Nanobody substitutions at a helical site on a Slackia hydrogenase maturation protease

This site on the hydrogenase maturation protease from Slackia poses a mixed chemical problem. Its helices set small and bulky nonpolar residues among acids and lysines, so a binder has to cover greasy surface while leaving the charges with partners or with water.

Target sequence: MYLDAKFEQLAEYDAAIAGDVDADACIVGFGELPDQVFSALRAACAGIGMPDPVIVDVSLVGEPAHATFVVEALDPAAIIVADGIAAAMLSDGYHAKLPLNAATRLLGRPFVAFESFQGDLSDDELKQRDWALIKTLKRA

Starting nanobody (VHH): EVQLQASGGGLVQAGGSLRLSCAASRSLLDFYSMGWYRQAPGKQRELVASINSDGSTKYPDSVKGRFAISRDNAENTVYLQMNSLKPEDTAVYYCNTRDGFGTEFWGQGTQVTVSS

Co-folded model of the target and the binder:
Amino acid sequence: MYLDAKFEQLAEYDAAIAGDVDADACIVGFGELPDQVFSALRAACAGIGMPDPVIVDVSLVGEPAHATFVVEALDPAAIIVADGIAAAMLSDGYHAKLPLNAATRLLGRPFVAFESFQGDLSDDELKQRDWALIKTLKRA
Amino acid sequence: EVQLQASGGGLVQAGGSLRLSCAASRSLLDFYSMGWYRQAPGKQRELVASINSDGSTKYPDSVKGRFAISRDNAENTVYLQMNSLKPEDTAVYYCNTRDGFGTEFWGQGTQVTVSS
Repeated sequence: MYLDAKFEQLAEYDAAIAGDVDADACIVGFGELPDQVFSALRAACAGIGMPDPVIVDVSLVGEPAHATFVVEALDPAAIIVADGIAAAMLSDGYHAKLPLNAATRLLGRPFVAFESFQGDLSDDELKQRDWALIKTLKRA
Repeated sequence: EVQLQASGGGLVQAGGSLRLSCAASRSLLDFYSMGWYRQAPGKQRELVASINSDGSTKYPDSVKGRFAISRDNAENTVYLQMNSLKPEDTAVYYCNTRDGFGTEFWGQGTQVTVSS
């Protein structure tokens, strides 16, 4: 068993977290990511030099404050939020306005949130916009 | 919708040169990579040149030193300069682009025929 302090902090939320807790990129969604969403976001993360992202399902953490605890304990270099429900939950937990379909910084960390990344995948122009937004997460 | 229009093929003598063009309906900056592939009758399609968004290029050994990929972002056009052409280079040449989510877009092919 790995006994890293980060692992111990996150043990209560193990069911909500998939992947490497030390990953550079963190994808946040409400509910399990559809396969096509995960595949596309995984490819995008690899394309910006942050392969193998960690995934957080905030439907499994209960309160907004727990979602912020999980994200801060993971301490990722960049955050991608796949849907507006997850974004609203993080907005509540951080007490911050988090714009949709836009890039911003969350406590200094590069951050992008989508109202519906899944919906965007069916439209070539929205895909190009979303890719441009994800590119802003690339390390300087 | 992304459209790619390949042109510039034709008949050329061995040792000659040809330049292929691929005009995109969108800014080339929207793509992660762009490339040229070729397919001869009875063979699988193979990569002959690629250029990534950072400008880095890749070529298989069969064309290295003879082919050069380039792009013009102002014209949304990708080029393949083919020098020292050999009969073995005879194929239909296809351009493609790939977005950041792994989706590929393909142009129609342009025939290149190299006579001995």

Numbering runs sequentially along each chain and follows no antibody scheme. The structures are computed, and every effect on binding is a prediction drawn from them, not a measurement.

Mutant 1. F105R in the binder's CDR3: likely a better binder than the starting design. The start has no reliable placement on the target, whereas the mutant settles with R105 just grazing target D124. A cation plausibly suits this acidic neighbour better than a phenyl ring, though so light a contact explains little. F105R is carried forward.

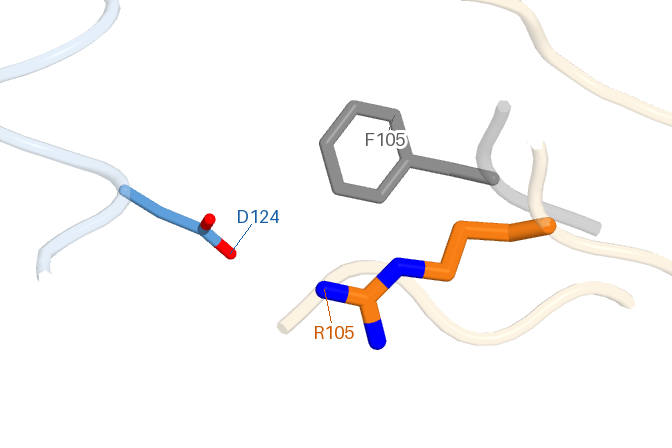
Binder F105R beside target D124, with the old side chain gray, the new one orange and the target blue. These views use one predicted model apiece and draw its polar contacts as dashes; some don't hold up in repeat predictions, and the text doesn't count them.

Mutant 2. When it comes to G100W in CDR3, predicted binding gets much worse than for the best design so far. Binder G100 lightly touches target A40, A43, A44 and W131, and with tryptophan there the model finds no convincing complex. The loop, as it sits in this design, may lack room for an indole. Glycine stays.

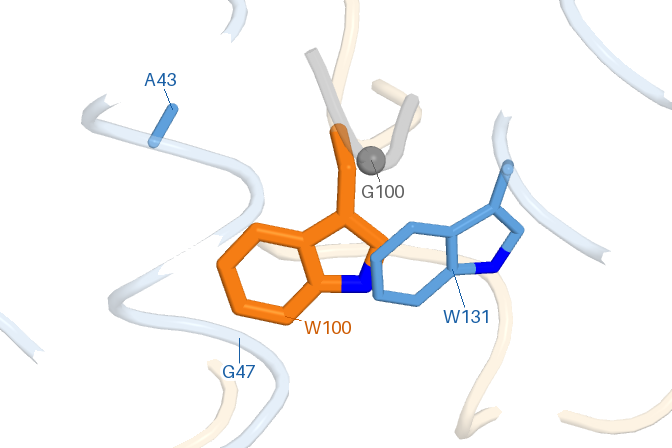
Binder G100W with target A43, G47 and W131.

Mutant 3. With F101Y in CDR3, computed binding comes out weaker than for the best design so far. Binder F101 nestles among target A40, A44, F117, L121, K127, D130, W131 and I134, while the tyrosine mutant cannot be placed with confidence. The pocket is largely nonpolar, so the added hydroxyl probably gives up water without finding a good partner. F101 is kept.

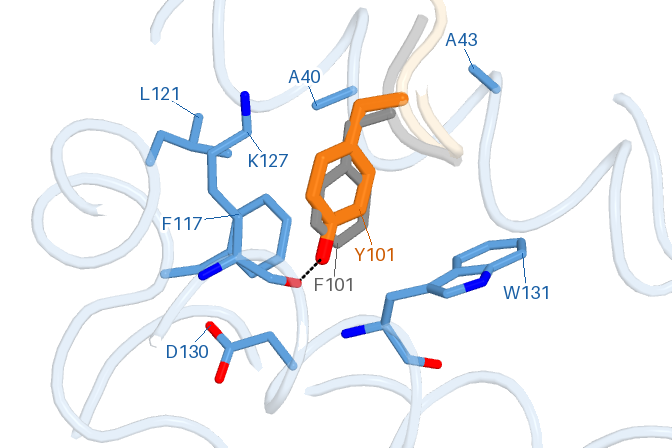
Binder F101Y among target A40, A43, F117, L121, K127, D130 and W131.

Mutant 4. The variant with Y32K in CDR1 and G102M in CDR3 is predicted to engage the target far less strongly than the best design so far. Beforehand, binder Y32 brushes target Q128 and binder G102 brushes target A43; afterwards, no dependable complex emerges. Methionine might crowd the loop beside binder F101, or the lost ring might matter, but the effects cannot be separated. Both substitutions are dropped.

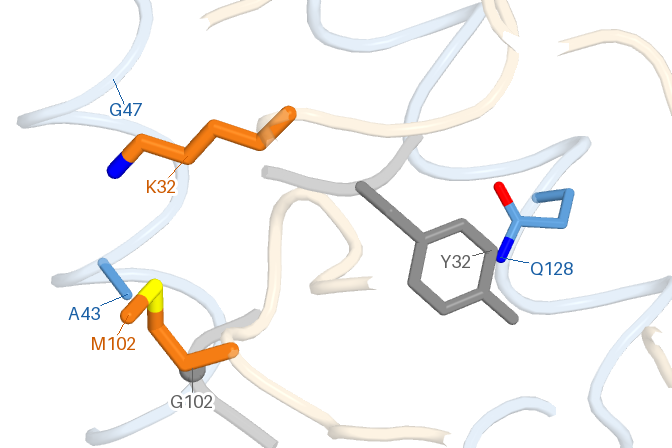
Binder Y32K and G102M with target A43, G47 and Q128.

Mutant 5. F101W in the binder: likely a much poorer binder than the best design so far. The phenyl ring's seat against target F117, W131 and their neighbours gives way to an uncertain placement. Tryptophan is still aromatic, so, taken with tyrosine, this suggests a pocket with little spare volume. F101 remains.

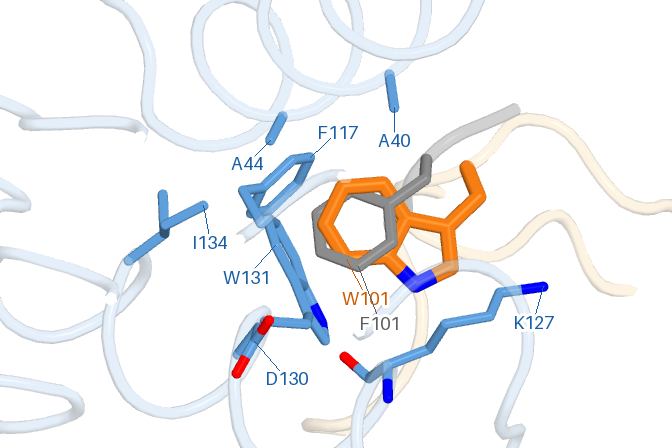
Binder F101W among target A40, A44, F117, K127, D130, W131 and I134.

Mutant 6. As for L28S with L29Y in CDR1, modelled binding gets much better than for the best design so far. Neither leucine holds a lasting target contact, but Y29 lies against target D124 and Q128, and S28 skims Q128. A tyrosine ring with its polar tip plausibly suits this polar surface better than leucine.

The interface also shifts. Binder V2 now rests on target D124, and binder D30 gains a backbone hydrogen bond to target Q128 and trades its backbone bond to target W131 for a side-chain one. Binder E1 loses its backbone hydrogen bond to target D124, and binder F31 leaves target K127. The gain belongs to the pair, and both substitutions are carried forward.

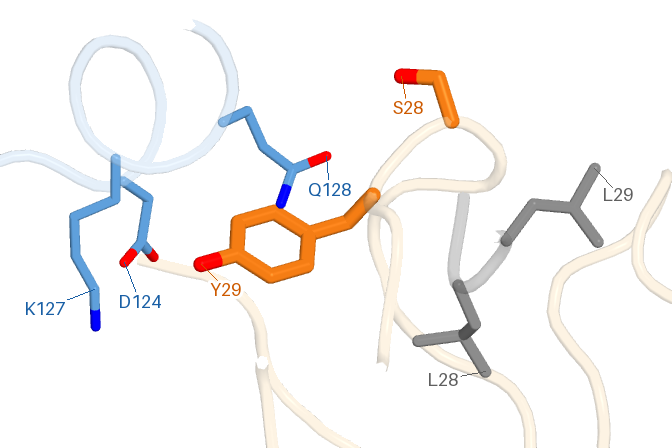
Binder L28S and L29Y with target D124, K127 and Q128, the old binder laid onto the new pose.

Mutant 7. With Y29E, predicted binding comes out far weaker than for the best design so far. The packing against target D124 and Q128 disappears, and E29 only just reaches target K135. Binder D30 swaps its backbone bond to target Q128 for a side-chain bond and packing there, and loses its hydrogen bond to target W131 and salt bridge with target K135. Removing the ring probably unseats CDR1, perhaps aided by repulsion from target D124. Y29 stays.

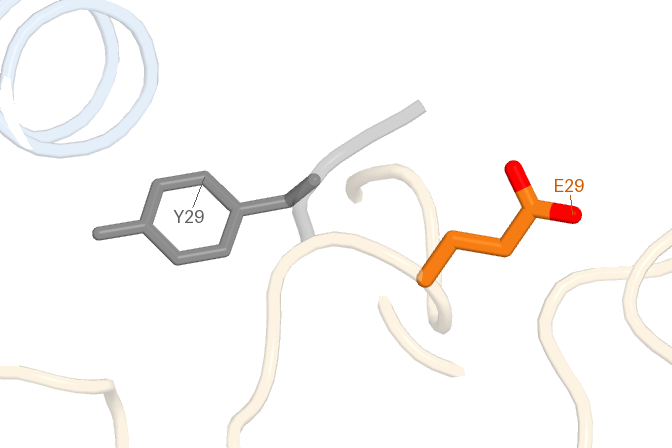
Binder Y29E, the old binder laid onto the new pose, with no target residue near enough to draw.

Mutant 8. The R26L variant, altered in CDR1, is expected to engage the target about as strongly as the best design so far. A salt bridge with target E125 is replaced by a faint touch on target Q128, and binder D30 loses its backbone bond to Q128. The ion pair seems to contribute little, as is common where water competes for charges. R26 is retained.

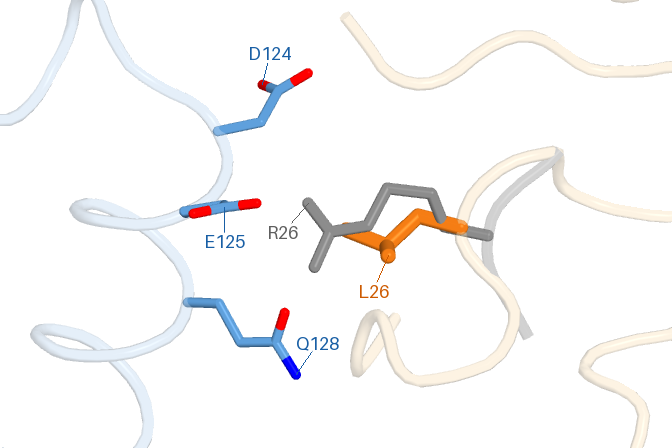
Binder R26L with target D124, E125 and Q128.

Mutant 9. F101R in the binder: likely a far poorer binder than the best design so far. The ring's extensive pocket contacts are lost, with no credible arrangement in their place. Although target D130 borders the pocket, it apparently cannot compensate for putting a flexible, charged side chain among nonpolar walls. The substitution is discarded.

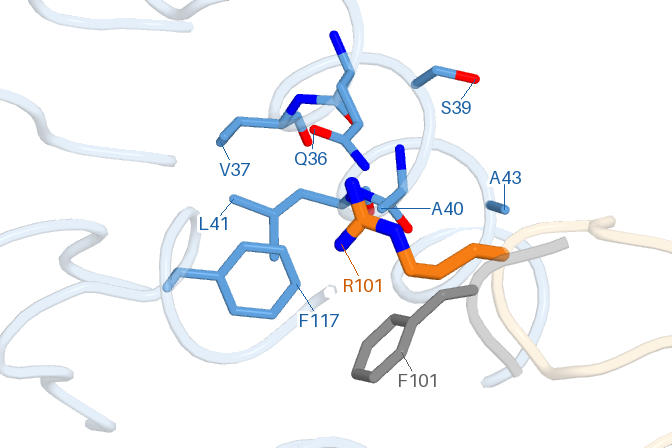
Binder F101R laid onto the earlier design's pose, with target Q36, V37, S39, A40, L41, A43 and F117.

Mutant 10. When it comes to G100W, now alongside S28 and Y29, predicted binding gets better than for the best design so far. W100 keeps glycine's backbone-to-backbone hydrogen bond with target A44 and adds packing against target G47 and W131, while binder Y32 comes off G47. Having no side chain, G47 offers a flat patch of helix for an indole to cover. The same substitution fares very badly in mutant 2, so the CDR1 changes presumably shift the binder enough to accommodate it. G100W is carried forward.

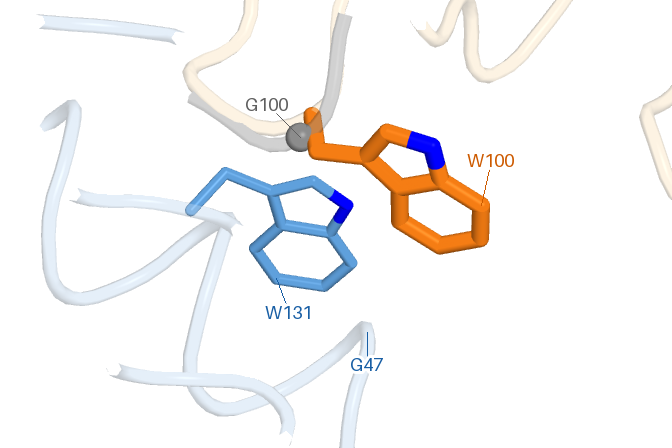
Binder G100W with target G47 and W131.

Mutant 11. With F101L, computed binding comes out much weaker than for the best design so far. Phenylalanine spans the pocket from target A40 and A44 to W131 and I134, whereas the leucine mutant has no well-defined position. Hydrophobicity alone appears insufficient without the ring's reach and flat shape. F101 is kept.

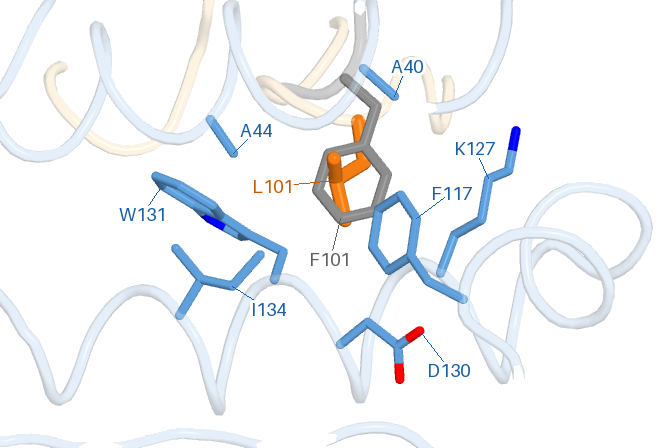
Binder F101L among target A40, A44, F117, K127, D130, W131 and I134.

Mutant 12. The variant combining Y29F and W100Y is predicted to engage the target far less strongly than the best design so far. Binder Y29 covers target D124 and Q128, and binder W100 covers target G47 and W131, but the double mutant yields no trustworthy complex. Keeping both positions aromatic is evidently not enough, though this pair cannot show which change is responsible. Neither is adopted.

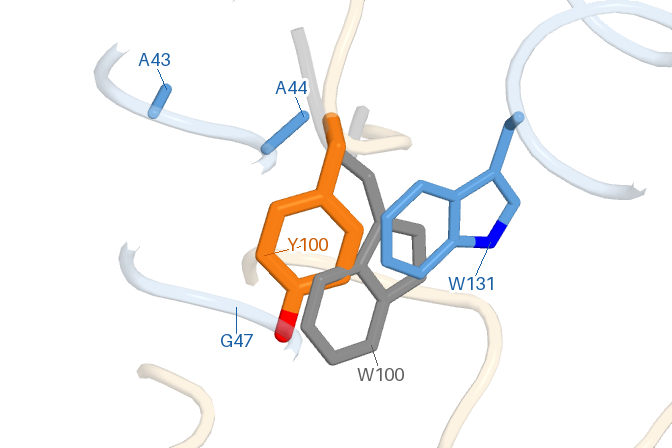
Binder W100Y with target A43, A44, G47 and W131.

Mutant 13. S28N in the binder's CDR1: likely on par with the best design so far. Serine's glancing contact with target Q128 becomes a backbone hydrogen bond. That bond brings no evident benefit, and either small polar side chain seems acceptable here. S28 stays.

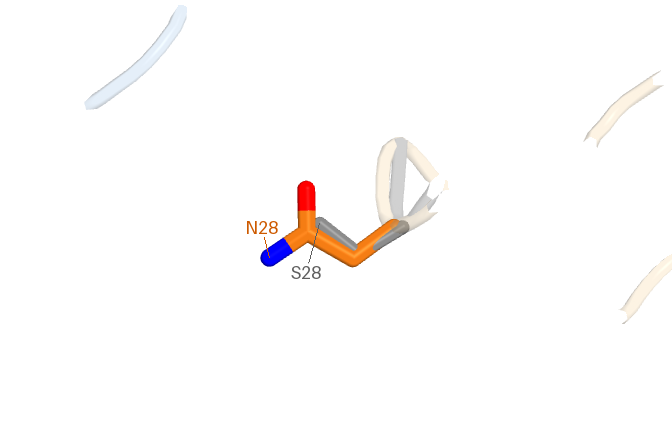
Binder S28N, with no target residue near enough to draw.

Mutant 14. As for Y29F alone, modelled binding gets much worse than for the best design so far. F29 leaves target D124 and Q128 and keeps no stable contact. Binder F31 moves onto target K127, Q128 and W131, binder D30 loses its hydrogen bond and packing with W131, and binder W100 loses its backbone bond with target A44. The hydroxyl seems to help hold both loops in register, although no hydrogen bond from it is seen to explain why. This substitution could by itself account for mutant 12. Y29 remains.

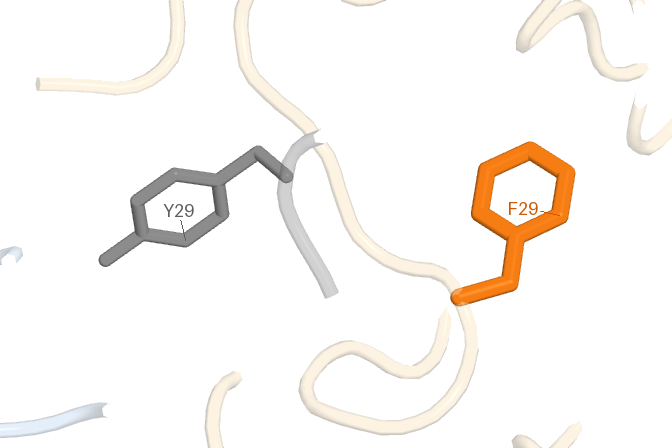
Binder Y29F, the old binder laid onto the new pose, with no target residue near enough to draw.

Mutant 15. With Y29H, predicted binding comes out far weaker than for the best design so far. Tyrosine's packing on target D124 and Q128 gives way to an unresolved placement. Histidine is both aromatic and polar, but its shorter ring probably cannot cover the same surface. Y29 is kept.

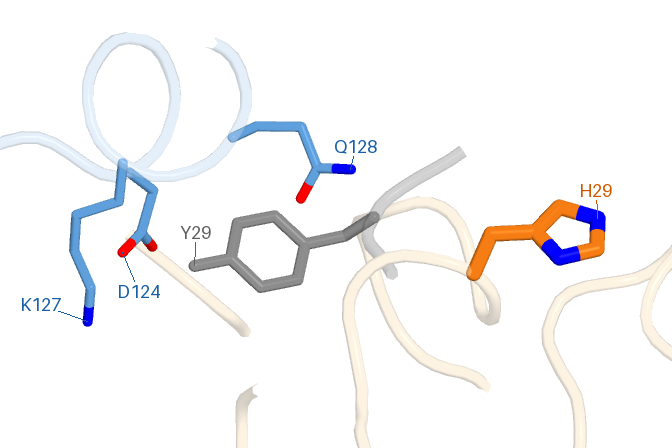
Binder Y29H laid onto the earlier design's pose, with target D124, K127 and Q128.

The overall best design is mutant 10, carrying L28S, L29Y, G100W and F105R. It is predicted to bind far better than the start, with moderate confidence in its modelled interface.

Final sequence: EVQLQASGGGLVQAGGSLRLSCAASRSSYDFYSMGWYRQAPGKQRELVASINSDGSTKYPDSVKGRFAISRDNAENTVYLQMNSLKPEDTAVYYCNTRDWFGTERWGQGTQVTVSS

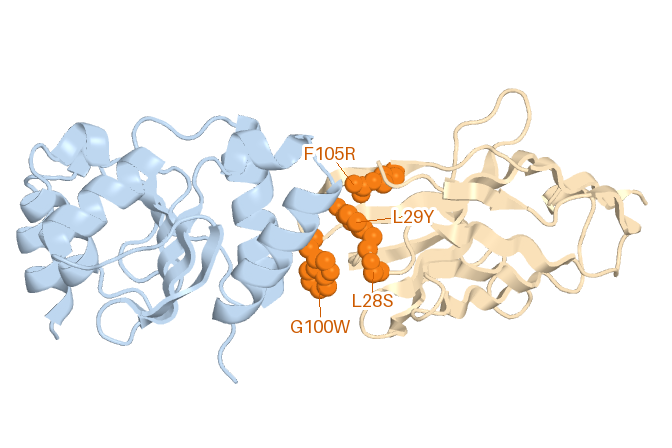
The whole final complex, with the target pale blue, the binder pale orange and the side chains that differ from the start as orange spheres.

The predictions favor a binder built around three aromatic residues. Position 101 needs phenylalanine for the pocket lined by target A40, A44, F117, L121, W131 and I134. Position 29 needs tyrosine against target D124 and Q128. Position 100 benefits from tryptophan over target G47 and W131, but only in the background containing S28 and Y29.

Polar contacts surround this core in the model. Binder D30, D99 and R105 form salt bridges with target K135, K127 and D124, respectively, and binder T103 hydrogen-bonds to K127. Of these, only R105 is tested by substitution, and it is favored despite ending up near the like charge of K127. Binder positions 26 and 28 look more forgiving, accepting leucine and asparagine, respectively. The predictions argue against tyrosine, tryptophan, leucine or arginine at 101, against glutamate, phenylalanine or histidine at 29, and against combining K32 with M102.